Target, the DUF4258 domain-containing protein from Gimesia: MPTTHTAEKRVRRAEEYRTRFQTKRDPEALNWILKNRLHSGMSRNSVEKEIGEEGEFQEASKWLKATGGTFRTSDDAYRWGPDESGRSVYLIFRDDVLVNFDPKDFDLD

Starting antibody Fv, with the heavy (H:) and light (L:) chains each numbered sequentially: VH: EVQLVESGGGLVKPGGSLKLSCAASGFTFEDALISWVRQSPEKRLEWVAEVNLDKNSAYYPDTLTGRFTISRDNAKNTLYLEMTSLRSEDTAMYYCASDYEDKDYWGQGTLVTVSA VL: DIVMTQSPSSLAVSVGEKVTMSCRSSQSMPVEVGGKLLIAWFQQKPGQSPKMLIYWASTRYSGVPDRFTGSGSGTDFTLTISSVQAEDLAVYYCKQLGPRNTFGGGTKLEIK

Co-folded model of the target and the binder:
Amino acid sequence: MPTTHTAEKRVRRAEEYRTRFQTKRDPEALNWILKNRLHSGMSRNSVEKEIGEEGEFQEASKWLKATGGTFRTSDDAYRWGPDESGRSVYLIFRDDVLVNFDPKDFDLD
Amino acid sequence: EVQLVESGGGLVKPGGSLKLSCAASGFTFEDALISWVRQSPEKRLEWVAEVNLDKNSAYYPDTLTGRFTISRDNAKNTLYLEMTSLRSEDTAMYYCASDYEDKDYWGQGTLVTVSA
Amino acid sequence: DIVMTQSPSSLAVSVGEKVTMSCRSSQSMPVEVGGKLLIAWFQQKPGQSPKMLIYWASTRYSGVPDRFTGSGSGTDFTLTISSVQAEDLAVYYCKQLGPRNTFGGGTKLEIK
């Protein structure tokens, strides 16, 4: 009972944030999704579904990894943004799987 | 030890073409990230190509797309920058550079002069 | 594309003086990745190729003396040389480290 109601609230909250980012480029919404909905090991398709839009492909570089992550020249980067504040986020994929990702890098609140 | 050596610069007339070389040594060429950067006579630096040799991909600033293209010869560990429809504003020293491992490497540059 | 604007275009100081130069990005915010600001500073001495001094806005590249300090956030970034030396005669460039980036126009440092 309570878990079903709580799960429905979490789905609505994620949908609201996806819409806010898609339509208003809301920095709080994107940051919330990155912190609360993503983890290493997700496929790129799953990441795009959680954010609510496709990322823009970017050439990867060693400068685009999370603190303590690794870099391989075979890695792909995808950019989301800029948001309303001008911030962009690069997510790194290795064999189409999210790597070099730590939700704590997005503890901005 | 990593070395990058540019060559192929010279004098060319407007509208002409030129092919620059970047010969690399001291690292695995097929896994390299190599950039072309040019410096105008006014000392302005402009990034003109980024190349991922592992993925066989190249990326250019929007302002240069269509005129500059990348090719390679793996047997010679050499990256080429082909420049077409050259203009006087393309006159510059052209460097290749790489950030192999945690190091920043630059070649000596090759001079391209576009003048009537 | 993001335009990087540096100021001043040139300055002259005596050995031992403090120097501050700035770099501003044309969009309101710089590119960030995992909390790292994607801004670097390069030094080019006369007749030499550029070399990296600072990356991630404030991290010194290997072998760079601690008189060089990078700082800033948002769209405004600063390179400071706490006590200028004669060998610091150079043009200094900022650059966005993102895949589609540009250099600033440079700040020429002269020694009186």

All structures and outcomes reported here are computational predictions, and none has been tested by experiment.

## Mutant 1

What H:Lys55→Ser and H:Asp99→Asn produced was much weaker predicted binding than that of the starting design, which remained the current lead. In CDR-H2, H:Lys55 had formed a salt bridge with target Asp76, hydrogen-bonded to the Asp75 backbone and lain against Ser74 (target residues carry no prefix). In CDR-H3, H:Asp99 had contacted Lys62 and made a backbone hydrogen bond to it. The mutant could not be placed reliably on the target. Both mutations removed a charge facing an opposite one, and either could have been responsible.

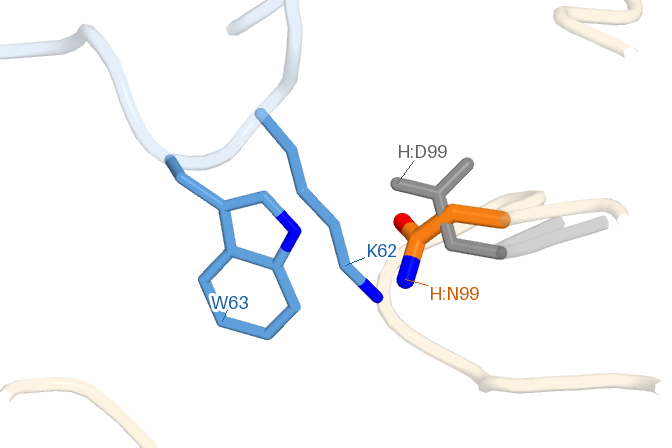
H:Asp99→Asn, overlaid on the earlier pose near Lys62 and Trp63, with the old side chain gray, the new one orange and target residues blue. Throughout, dashed lines are the polar contacts of just the one model drawn; some don't hold up in repeat predictions, and the text doesn't count them.

## Mutant 2

The combined effect of H:Asp99→Ser, L:Val33→Thr and L:Arg100→Gly on predicted target engagement was negligible, and the current lead was retained. H:Ser99 lost the Lys62 contact, and L:Gly100 lost a marginal CDR-L3 contact with Gln58. In CDR-L1, L:Thr33 rested on Phe106, whereas the valine had met Leu64 and Tyr90. H:Asp99 thus appeared dispensable, pointing indirectly to H:Lys55 as the costlier loss in mutant 1.

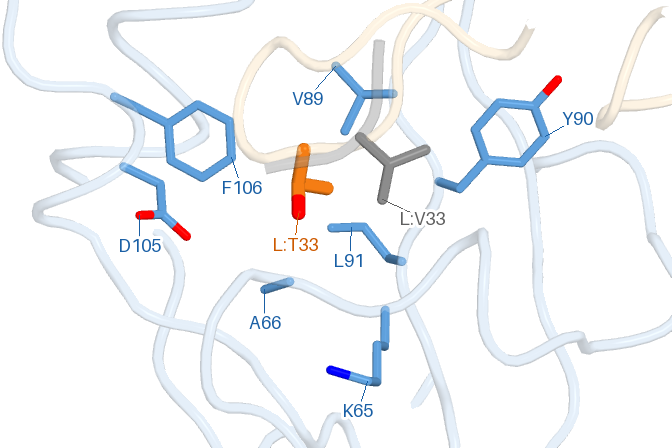
L:Val33→Thr, shown with target residues including Tyr90 and Phe106.

## Mutant 3

Against the target, L:Leu38→Asp and L:Leu97→Ala made for a far worse predicted binder, which was discarded. L:Leu38 had covered a hydrophobic patch formed by helical Trp63 and Leu64 and the strand residue Tyr90, while L:Leu97 had met Trp63 from CDR-L3. No dependable pose emerged. Placing a carboxylate on this patch while shortening a second nonpolar side chain probably undermined the packing.

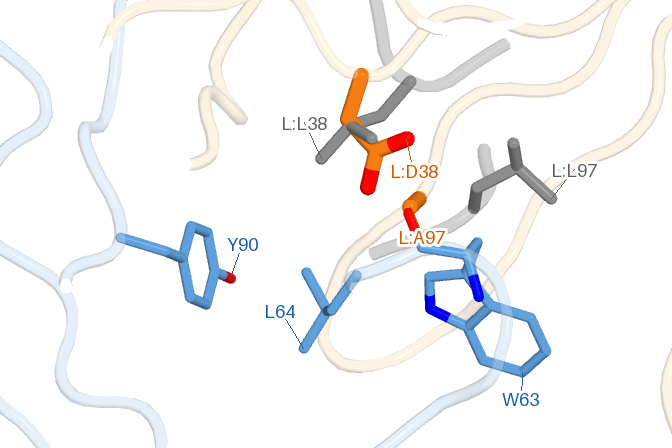
L:Leu38→Asp and L:Leu97→Ala beside Trp63, Leu64 and Tyr90.

## Mutant 4

H:Asp102→Glu, L:Leu38→Lys and L:Tyr55→Met produced much weaker predicted binding and were not kept. H:Asp102 had only grazed Lys62, whereas L:Leu38 and the framework residue L:Tyr55 had both pressed against Trp63. The binding mode was again unresolved. Both charges had now fared poorly at L:38, consistent with a need for a nonpolar residue, although neither was tested alone.

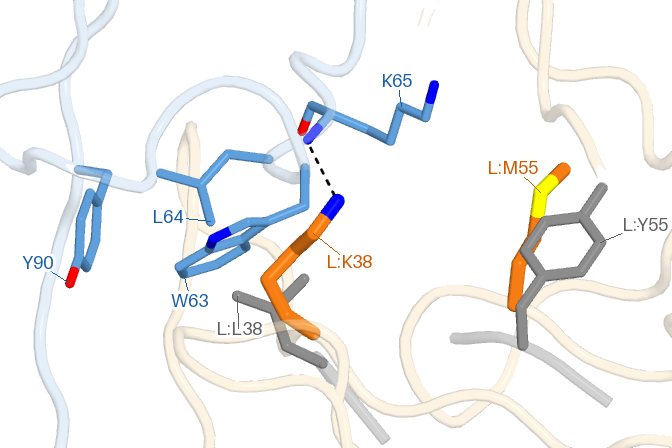
L:Leu38→Lys and L:Tyr55→Met near Trp63, Leu64, Lys65 and Tyr90.

## Mutant 5

With L:Gly34→Arg and L:Leu97→Lys, predicted engagement fell far below that of the current lead, which was retained. L:Gly34 had lain at the edge of contact with Thr67 and Asp105, and L:Leu97 against Trp63. The mutant had no well-defined pose. Arginine may have crowded or stiffened CDR-L1, or lysine, like alanine before it, may have been a poor substitute for leucine on the tryptophan ring.

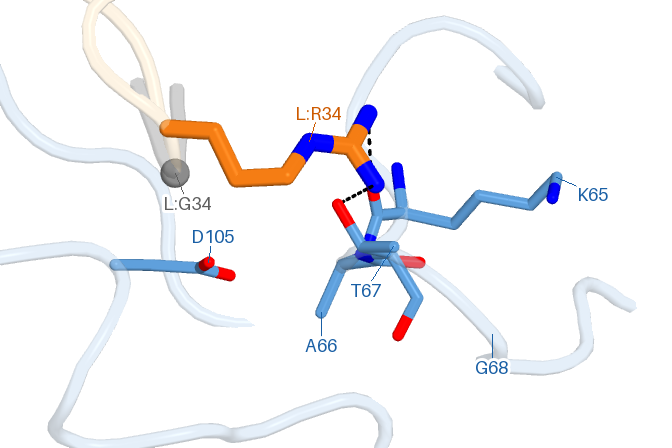
L:Gly34→Arg, shown with target residues including Thr67 and Asp105.

## Mutant 6

H:Lys103→Gln and L:Val31→Met made for an essentially unchanged predicted binder and were not adopted. H:Gln103 made a backbone hydrogen bond to Lys62, which the lysine had only brushed. L:Met31 gave up the valine's packing on Tyr90 for glancing contacts with Ser88 and Tyr90. A small gain and a small loss may have cancelled.

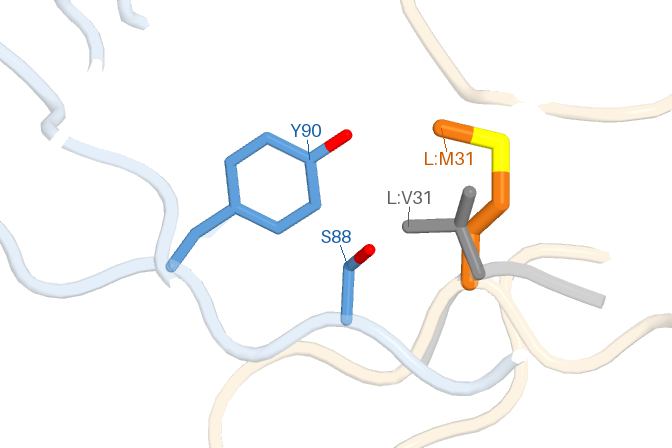
L:Val31→Met beside Ser88 and Tyr90.

## Mutant 7

H:Glu50→Gly and H:Lys103→Thr left predicted binding about the same, so the current lead stood. Glycine abolished the contact between H:50 and Glu59, while H:Thr103 formed a backbone hydrogen bond to Lys62. Elsewhere, H:Leu33 lost Phe71, and the light chain gained contacts with Leu64, Lys65 and Phe106. The pairing of like charges between H:Glu50 and Glu59 had probably contributed little.

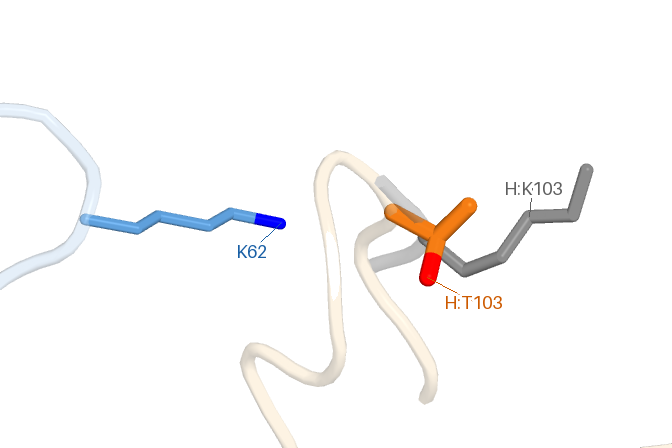
H:Lys103→Thr beside Lys62.

## Mutant 8

H:Asp54→Lys improved predicted engagement, and this mutant became the current lead. The CDR-H2 aspartate had hydrogen-bonded to Thr73 and the Ser74 backbone. Lysine lost those bonds but still lay against both loop residues, so the contacts alone did not explain the gain. Because the loop continues into Asp75 and Asp76, removing a nearby negative charge may have relieved repulsion.

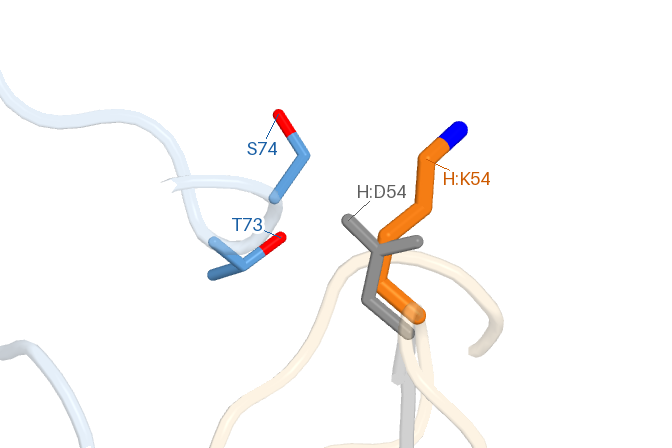
H:Asp54→Lys beside Thr73 and Ser74.

## Mutant 9

Against the target, L:Ser28→His made for a predicted binder comparable to the current lead and was set aside. This CDR-L1 serine had only skimmed Ser85 and Gly86, whereas the larger histidine lay against Gly86 and Arg87. A backbone hydrogen bond from H:Asp99 to Lys62 and a contact between L:Glu32 and Leu64 also appeared, without evident benefit.

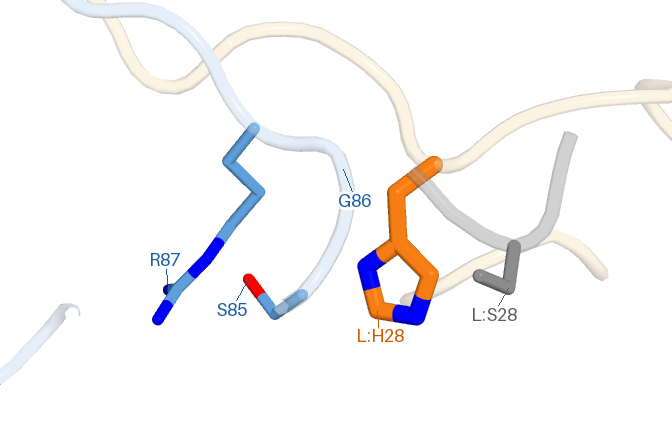
L:Ser28→His near Ser85, Gly86 and Arg87, with the earlier binder overlaid on the new pose.

## Mutant 10

What H:Ala32→Gln and H:Tyr59→Trp produced was little change in predicted binding, and neither was carried forward. In CDR-H1, H:32 stayed in marginal contact with Thr73. In CDR-H2, tryptophan preserved the tyrosine's packing on Glu59 but not its hydrogen bond, suggesting that this bond was not essential. H:Asp99 gained a hydrogen bond to Trp63, while H:Lys103 lost one to Lys62.

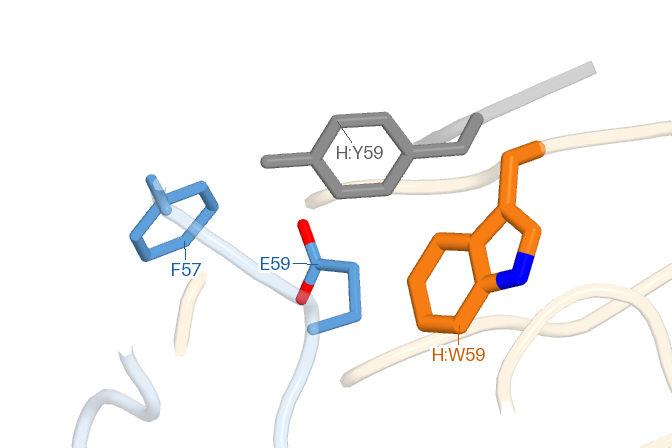
H:Tyr59→Trp near Phe57 and Glu59.

## Mutant 11

After H:Lys54→Leu and L:Glu32→Ala, predicted engagement remained comparable to that of the current lead, which was kept. Leucine lay against Thr73 and Ser74 as lysine had, suggesting that losing the aspartate had mattered more than gaining a positive charge. In CDR-L1, L:Ala32 traded a salt bridge with Arg87 for contact with Leu64, and L:Val33 lost Tyr90. That salt bridge appeared expendable.

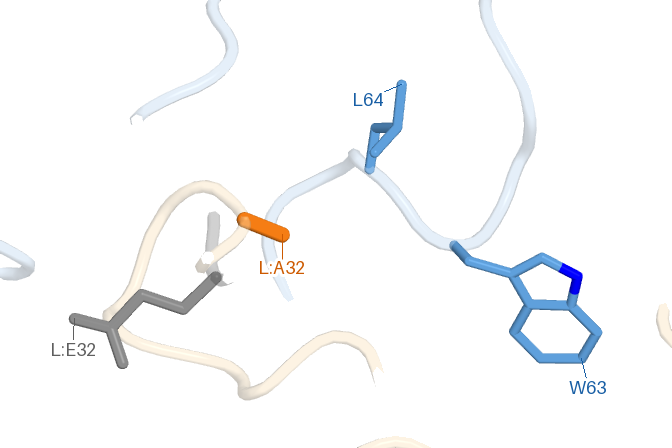
L:Glu32→Ala near Trp63 and Leu64, with the earlier binder overlaid on the new pose.

## Mutant 12

L:Pro30→Gly and L:Glu32→Tyr made for a better predicted binder, which became the current lead. In place of the Arg87 salt bridge, L:Tyr32 nestled among Leu30, Asn31, Leu34, Asp83, Arg87, Ser88, Val89 and Phe106, hydrogen-bonding to Asp83 and the Pro27 backbone. L:Gly30 and L:Tyr32 both formed backbone-to-backbone hydrogen bonds with Ser88, which the proline had scarcely reached. L:Pro99 gained contact with Glu59 as H:Tyr59 lost it.

Replacing proline, which lacks an amide hydrogen and restricts the backbone, plausibly let CDR-L1 pair with the target strand. Tyrosine offered a ring for the pocket's nonpolar walls and a hydroxyl for its polar groups. The two contributions were not separated.

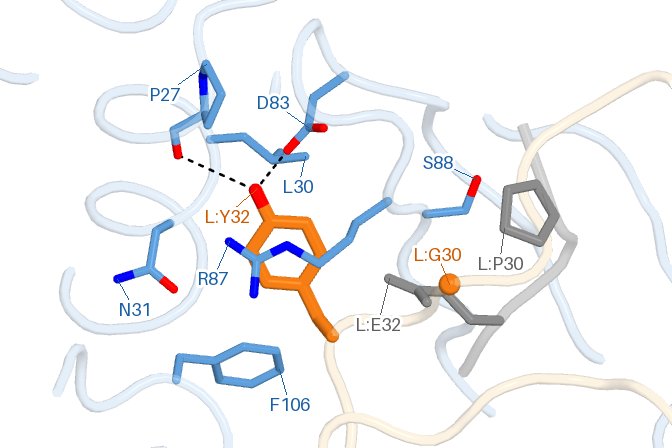
L:Glu32→Tyr and L:Pro30→Gly with target residues including Pro27, Leu30, Asp83, Ser88 and Phe106, the earlier binder overlaid on the new pose.

## Mutant 13

L:Tyr32→Leu and L:Leu38→Phe produced weaker predicted binding and were rejected. L:Leu32 left the pocket for Leu64 and Tyr90, forfeiting the tyrosine's hydrogen bonds. The bond between L:Gly30 and Ser88 also disappeared, amid smaller contact shifts. Since L:Phe38 preserved the packing on Leu64 and Tyr90, the missing tyrosine was the likelier cause.

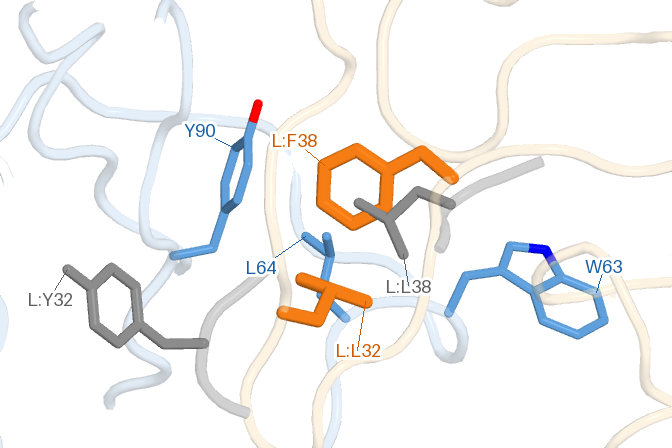
L:Tyr32→Leu and L:Leu38→Phe near Trp63, Leu64 and Tyr90, with the earlier binder overlaid on the new pose.

## Mutant 14

L:Val31→Ile and L:Leu37→Tyr raised predicted engagement, giving a new current lead. L:Ile31 packed on Tyr90 as valine had, and neither residue at L:37 made a persistent target contact. H:Tyr59 regained its packing and hydrogen bond with Glu59, while H:Asn52 stopped packing there. The contacts offered no clear explanation, although a snugger fit on Tyr90 or a steadier CDR-L1 was possible.

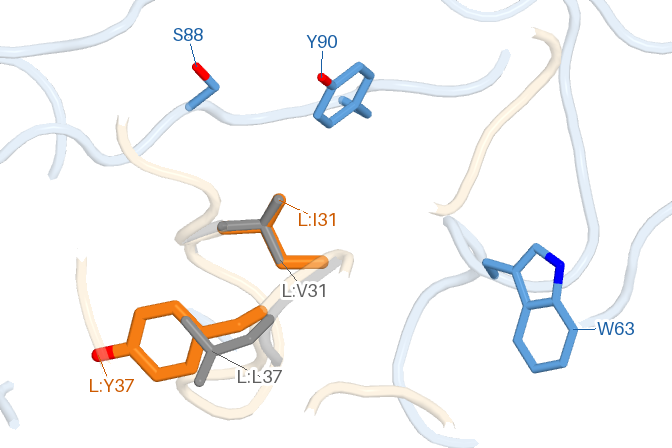
L:Val31→Ile and L:Leu37→Tyr, shown with Trp63, Ser88 and Tyr90.

## Mutant 15

Against the target, L:Ser28→His, L:Tyr55→Glu and L:Arg100→Pro made for a better predicted binder, which replaced the current lead. L:His28 exchanged a hydrogen bond to the Gly86 backbone for contact extending to Arg87. L:Glu55 still lay against Trp63, and L:100 remained without a lasting target contact. Hydrogen bonds from H:Tyr59 to Glu59 and from H:Lys103 to Lys62 were lost.

The histidine had been neutral on an earlier background, and no mutation could be credited individually. The other two lowered the binder's positive charge, which might suit the nearby Lys62 and Lys65. Tolerance of glutamate at L:55 also cast further suspicion on L:Leu38→Lys in mutant 4.

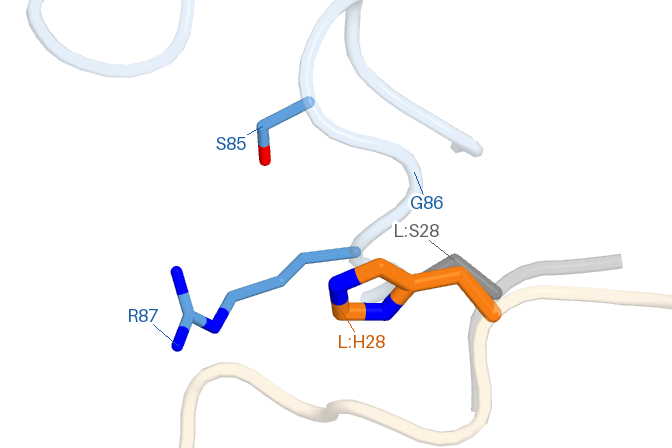
L:Ser28→His beside Ser85, Gly86 and Arg87.

## Final design

Mutant 15 was the best design overall, with a confidently modelled interface and far better predicted binding than the starting Fv. It carried H:Asp54→Lys, L:Ser28→His, L:Pro30→Gly, L:Val31→Ile, L:Glu32→Tyr, L:Leu37→Tyr, L:Tyr55→Glu and L:Arg100→Pro.

Final sequences: VH: EVQLVESGGGLVKPGGSLKLSCAASGFTFEDALISWVRQSPEKRLEWVAEVNLKKNSAYYPDTLTGRFTISRDNAKNTLYLEMTSLRSEDTAMYYCASDYEDKDYWGQGTLVTVSA VL: DIVMTQSPSSLAVSVGEKVTMSCRSSQHMGIYVGGKYLIAWFQQKPGQSPKMLIEWASTRYSGVPDRFTGSGSGTDFTLTISSVQAEDLAVYYCKQLGPPNTFGGGTKLEIK

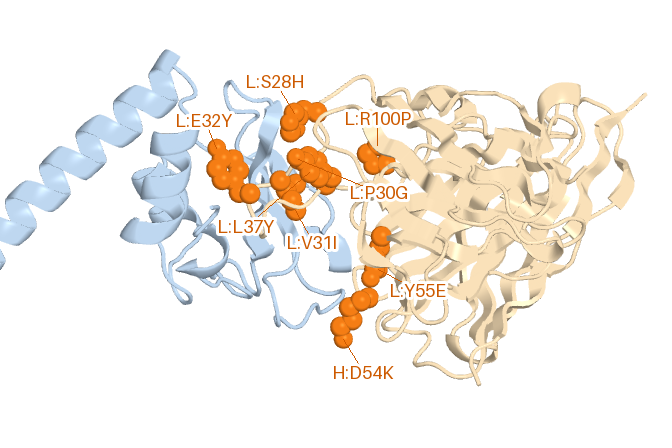
The whole final complex, with the target pale blue, the binder pale orange and side chains that differ from the start as orange spheres.

## What the predictions favored

The predictions favored a CDR-L1 that paired with the Ser88 strand, with glycine at L:30 and tyrosine at L:32 filling the pocket between Leu30, Asp83 and Phe106. They also favored nonpolar cover for Trp63, Leu64 and Tyr90, supplied by L:Ile31, L:Leu38, L:Trp56 and L:Leu97. On the heavy chain, the preferred arrangement kept H:Lys55 bridging to Glu59 and Asp76, with lysine or leucine at H:54 against Thr73 and Ser74. H:50, H:99, H:103 and L:100 appeared more permissive.

The choices to avoid were aspartate at H:54 and, on evidence from combined mutations only, a charge at L:38, alanine or lysine at L:97, arginine at L:34, leucine in place of L:Tyr32 and loss of H:Lys55.